Changing a nanobody against Tim9

Tim9 is a small subunit of the mitochondrial protein import machinery, here from the fungus Neurospora crassa.

Target sequence: MDGLTAAESRELDQRLQKRQVKEFMSVFGNLVDNCFTACVDDFTSKALSGRESGCISRCVLKSMSTQTRLGERFGELNAAMTAEMQRR

Starting nanobody: QGQLVESGGGLVQPGGSLRLSCADAGSILRNPPLAWYRQAPGKERELVARIKGDSDTKYADFVKGRFTISRDNAKSTLYLQMNSLKPEDTAMYYCARFGLEDGRKYGYWGQGTRVTVSA

The site on Tim9 spans a helical stretch from V32 to A38, a loop from V40 to L48, and E52 and I56 on the next helix. Residues are numbered sequentially along each chain, not by an antibody scheme, and all changes are in the nanobody, whose binding loops are CDR1, CDR2 and CDR3. Every structure and outcome here is computed, not measured. The starting design has no reliably modelled position on Tim9.

1. What does L29F do in CDR1? The original leucine has no assignable contacts. Result: binding is predicted to be about the same. The nanobody still cannot be placed with confidence, and the starting design stays.

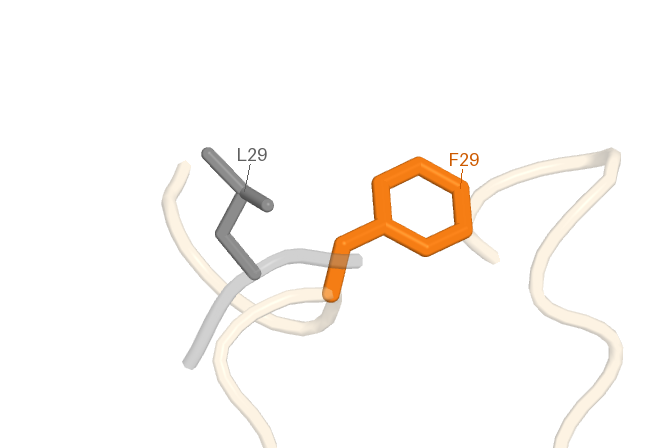
L29F, with the old binder overlaid on the new pose and no target residue near enough to draw; close-ups show old side chains in gray, new ones in orange and target residues in blue. In every panel, a dashed line is a polar contact in that particular model; the discussion ignores those that don't recur across predictions.

2. How does P33R+R50Y fare, in CDR1 and CDR2? Neither original residue has a known partner yet. Result: the design comes out behind in the prediction and is dropped. There is no dependable pose to explain why.

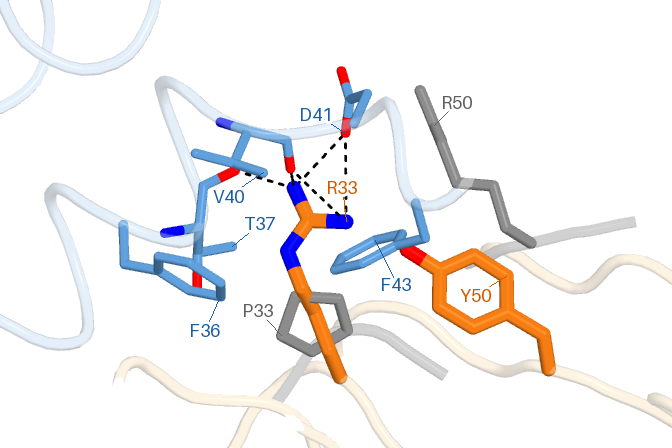
P33R+R50Y, with target F36, T37, V40, D41 and F43.

3. What about L29I+G99Q, in CDR1 and CDR3? Again, the old contacts are unknown. Result: the design is predicted to bind far better and becomes the best design so far. A defined pose appears, with I29 against target D33 and Q99 grazing target F36. Replacing flexible glycine may steady CDR3, but neither change can be credited alone.

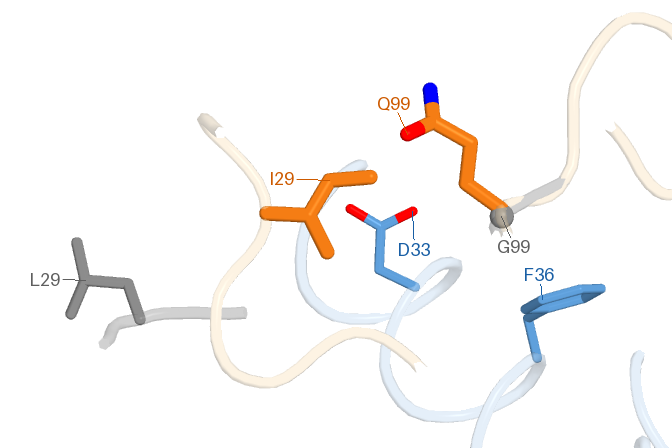
L29I+G99Q, with target D33 and F36 and the old binder overlaid on the new pose.

4. Does R30T matter? This CDR1 arginine has no consistent contact with Tim9. Result: the change is computed to be neutral and is not kept. T30 brushes target N34, while nanobody K52 stops packing against target T37. The arginine seems dispensable.

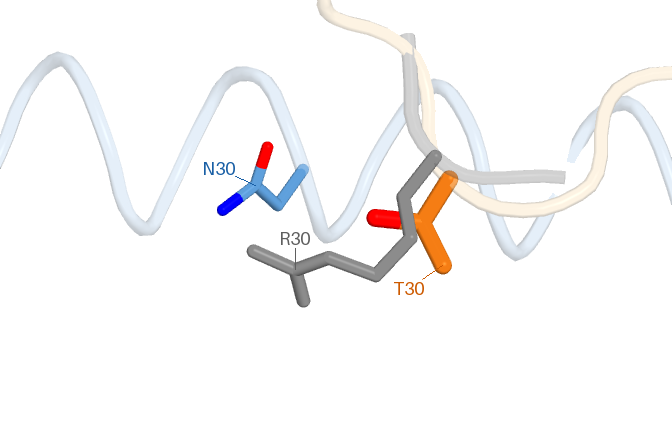
R30T, with target N30.

5. What happens with I29S? The isoleucine rests against target D33. Result: the design comes out level in the prediction, and I29 stays. The smaller serine only just reaches D33, suggesting that close packing here contributes little.

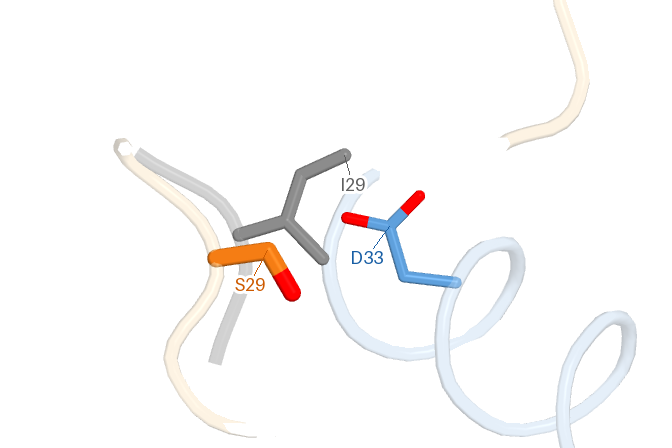
I29S, with target D33.

6. How does Q99T compare? The glutamine lightly touches target F36. Result: predicted binding is about the same, so Q99 remains. Threonine keeps that touch. Nanobody R30 gains a hydrogen bond to target N30 and a salt bridge to D33, perhaps offsetting the lost packing of nanobody I29 and K105 against target D33 and F36, respectively.

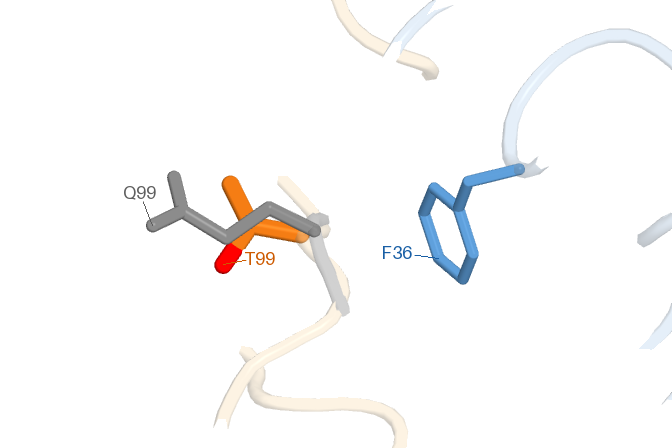
Q99T, with target F36.

7. What does R50K+K105L do? R50 forms a salt bridge with target D41. K105, in CDR3, lies against target F36, V40, K46 and L48, forms salt bridges with D42 and E52, and hydrogen-bonds to the loop's backbone. Result: the design is predicted to bind far worse and is discarded. The pose becomes uncertain. Leucine cannot pair with acids, a plausible cause, though shortening R50 may contribute.

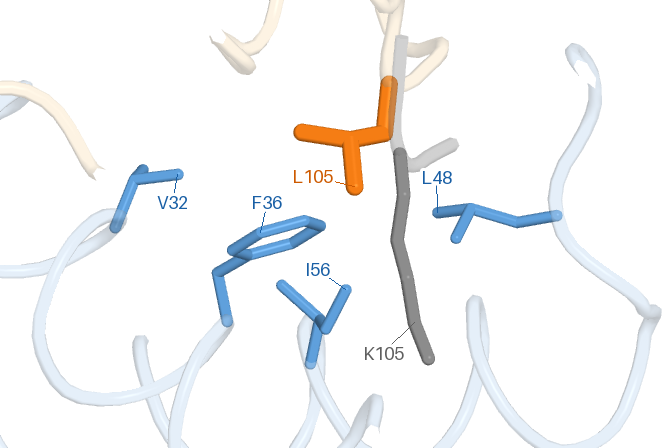
K105L, with target V32, F36, L48 and I56 and the old binder overlaid on the new pose.

8. What follows from the charge reversal E101K? This CDR3 glutamate has no lasting target contact. Result: the design comes out slightly ahead in the prediction and becomes the best design so far. K101 has no stable partner either, but nanobody framework residue Y37 gains a hydrogen bond to the backbone of target F43. A more positive loop may suit this acidic site from a distance.

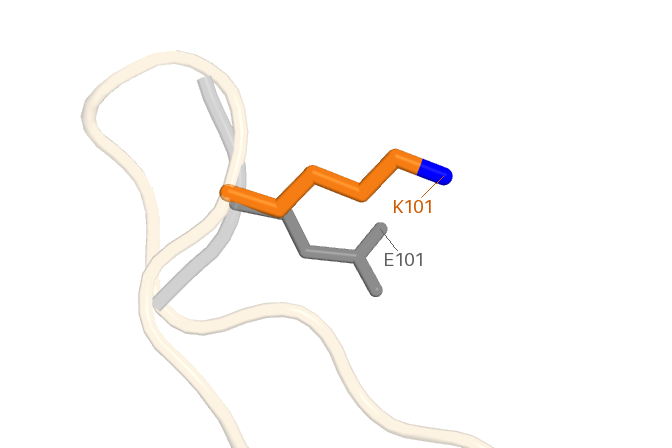
E101K, with no target residue near enough to draw.

9. How about I29F+Q99E? I29 sits against target D33, and Q99 skims target F36. Result: the pair is computed to be slightly unfavorable and is dropped. F29 merely brushes target N30, while E99 stays near F36. Nanobody R30 gains a salt bridge to target D33, but nanobody Y37 and R50 lose contacts with target F43. Those losses, or the added negative charge, may explain the dip.

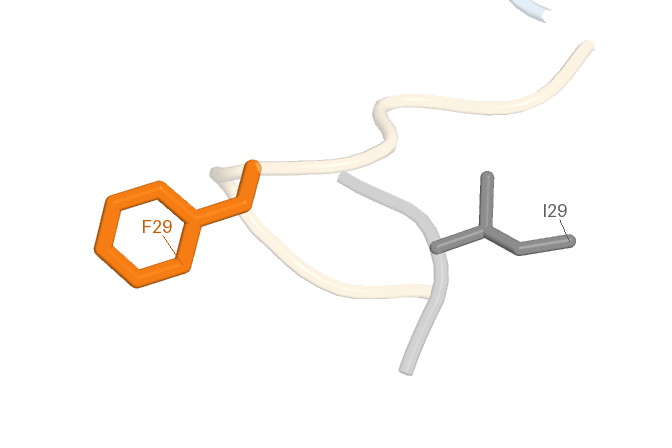
I29F, with the old binder overlaid on the new pose and no target residue near enough to draw.

10. What is the effect of K52Y+G103I? K52, in CDR2, forms a salt bridge with target D41, lies against T37 and hydrogen-bonds to the backbones of T37 and V40. G103, in CDR3, grazes target L48. Result: the design falls far behind in the prediction and is set aside. No reliable pose remains. Losing lysine's charge is a likely cause, although isoleucine could also strain CDR3.

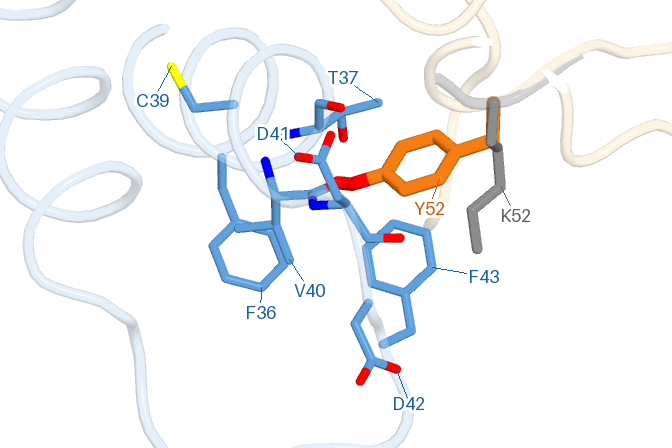
K52Y, with target F36, T37 and C39 through F43 and the old binder overlaid on the new pose.

11. Does P32A+Q99T shift anything? P32, in CDR1, has no regular partner, and Q99 just reaches target F36. Result: the pair is computed to be neutral and is not retained. A32 brushes target T37, T99 hydrogen-bonds to target D33, and nanobody K105 adds hydrogen bonds to the backbones of target S45 and A47. These bonds may do little more than replace bonds to water.

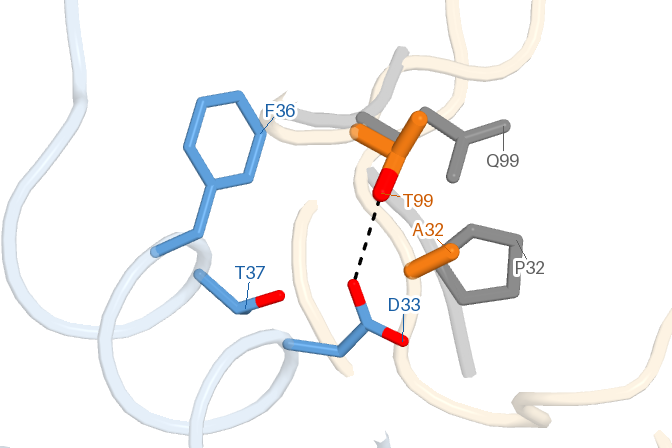
P32A+Q99T, with target D33, F36 and T37.

12. How does R104E+K105R fare in CDR3? R104 skims target K46, while K105 pairs with target D42 and E52. Result: the design is predicted to bind worse and is dropped. E104 lightly touches target K46 and L48. R105 lies against target F36 and F43 and bonds to the loop's backbone, but lacks lysine's salt bridges. Positive charge alone may be insufficient here, though the new glutamate could share the blame.

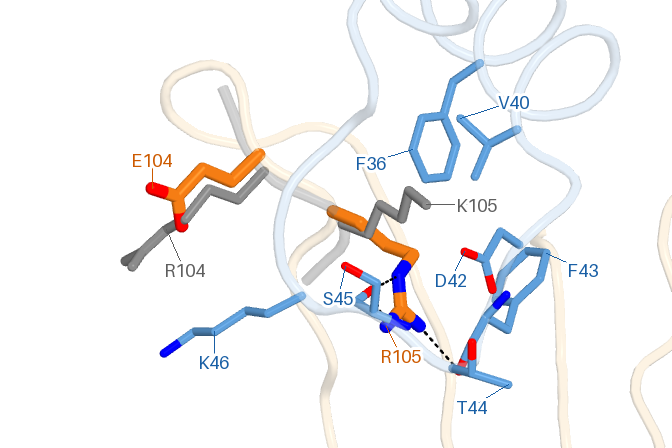
R104E+K105R, with target F36, V40 and D42 through K46.

13. What does K105D do alone? The lysine stretches across target F36, V40 and L48 and meets D42 and E52. Result: the change is computed to be strongly unfavorable, so K105 stays. The nanobody can no longer be placed reliably. Aspartate is probably too short for that packing and repelled by the target's acids.

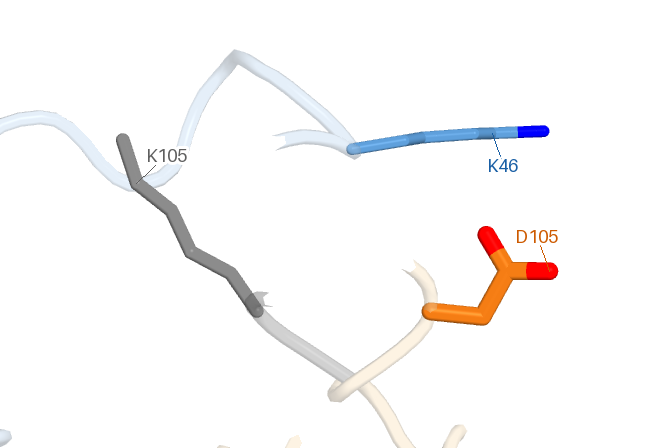
K105D, with target K46 and the old binder overlaid on the new pose.

14. What about L34K+K52T? L34, in CDR1, has no consistent target contact, whereas K52 engages target T37, V40 and D41. Result: the design is predicted to bind far worse and is discarded. Its pose is unresolved. Threonine, like tyrosine, cannot supply the salt bridge, but a charge at position 34 might also disturb the nanobody's fold.

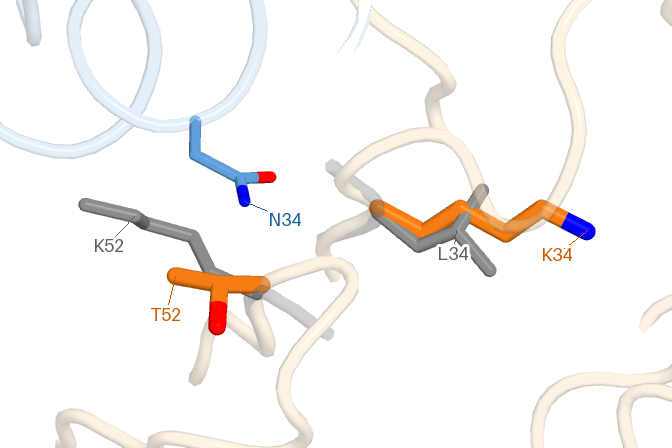
L34K+K52T, with target N34 and the old binder overlaid on the new pose.

15. How does R104Y compare? The arginine makes only glancing contact with target K46. Result: the design comes out about even in the prediction, and R104 stays. Y104 settles against K46, and nanobody Y37 against target F43. Position 104 apparently does not need a positive charge.

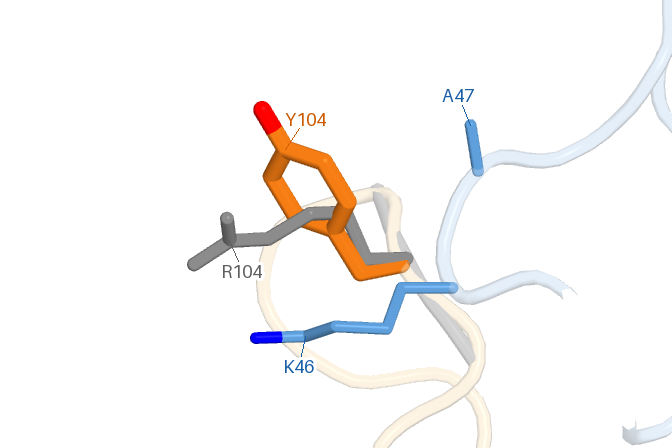
R104Y, with target K46 and A47.

16. What happens with I28T? This CDR1 isoleucine has no persistent contact with Tim9. Result: the change is computed to be slightly favorable and joins the best design so far. T28 also lacks a steady partner, but nanobody L100 now meets target I56 and nanobody K105 hydrogen-bonds to target S45. The contacts do not explain how position 28 brings this about.

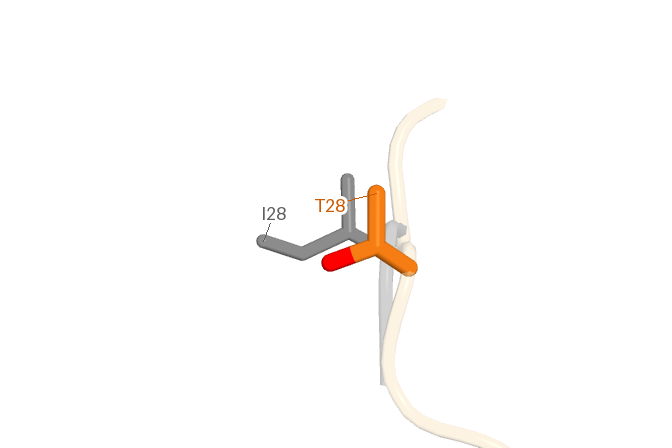
I28T, with no target residue near enough to draw.

17. What does Q99L+L100F do in CDR3? Q99 brushes target D33 and F36, and L100 nestles among target V32, F36, L48 and I56. Result: the design comes out far behind in the prediction and is dropped. No trustworthy pose emerges. Phenylalanine may be too bulky for this hydrophobic patch, or position 99 may prefer a polar residue.

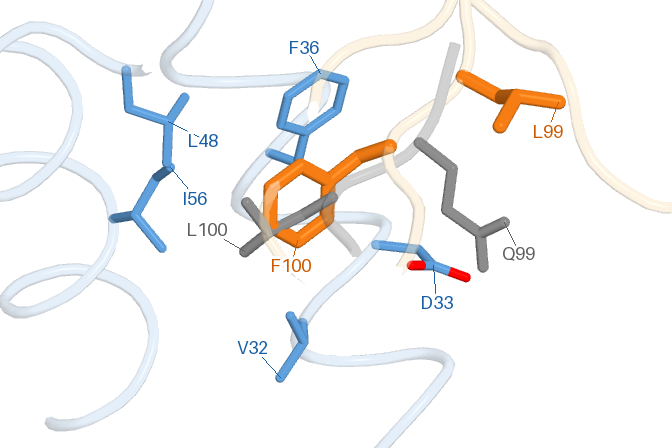
Q99L+L100F, with target V32, D33, F36, L48 and I56.

18. How does P33V+G53Y fare? P33 rests against target F36, T37 and F43, while G53, in CDR2, grazes T37. Result: predicted binding is about the same, and the pair is not kept. V33 retains target T37 and F43 but loses F36. Y53 lies against target T37 and hydrogen-bonds to the backbones of N34 and A38. Nanobody N31 gains contacts while R50 and K52 lose their packing against target F43, so gains and losses may cancel.

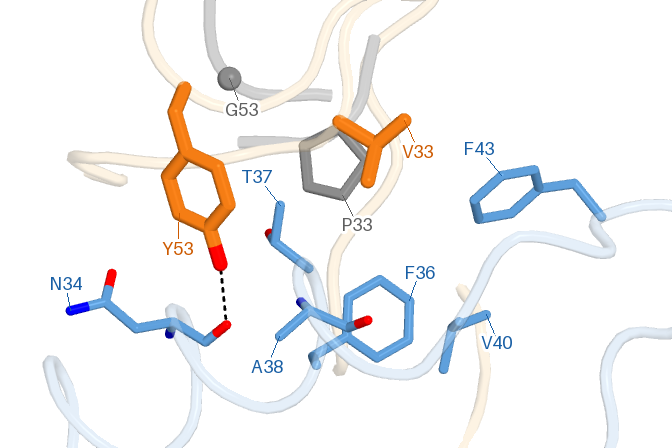
P33V+G53Y, with target N34, F36, T37, A38, V40 and F43.

The best design overall is design 16, carrying I28T+L29I+G99Q+E101K. It is predicted to bind far better than the start, with moderate confidence in the modelled interface.

Final nanobody: QGQLVESGGGLVQPGGSLRLSCADAGSTIRNPPLAWYRQAPGKERELVARIKGDSDTKYADFVKGRFTISRDNAKSTLYLQMNSLKPEDTAMYYCARFQLKDGRKYGYWGQGTRVTVSA

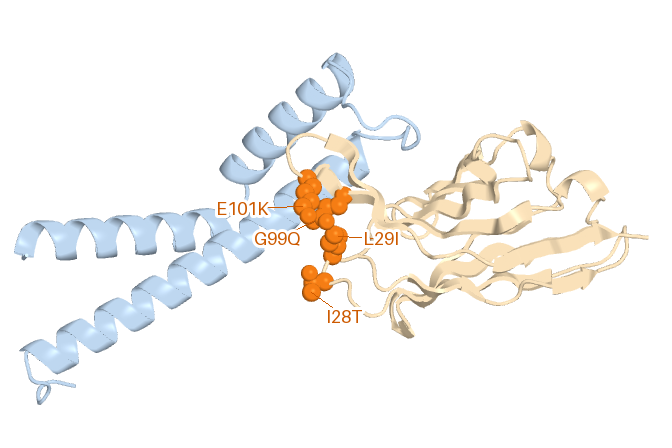
The final complex, with Tim9 in pale blue, the nanobody in pale orange and side chains that differ from the start as orange spheres.

What does Tim9 want from a binder? The predictions favor long, positive side chains facing its acids: nanobody K105 for target D42 and E52, and nanobody R50 and K52 for target D41. The evidence is clearest for K105, the only one of these changed alone. They also favor hydrophobic cover, with nanobody P33 and F98 against target F36 and F43, and a leucine at position 100 among target V32, F36, L48 and I56.

On the nanobody, the large predicted gain comes with I29 and Q99 together, although serine at 29 or threonine at 99 does about as well. T28 and K101 add a little without steady contacts of their own. The predictions argue against an acid at 105 and, less conclusively because the changes are paired, against other replacements for K105, giving up K52, or combining leucine at 99 with phenylalanine at 100. Extra hydrogen bonds or packing around the edges do not by themselves ensure better predicted binding.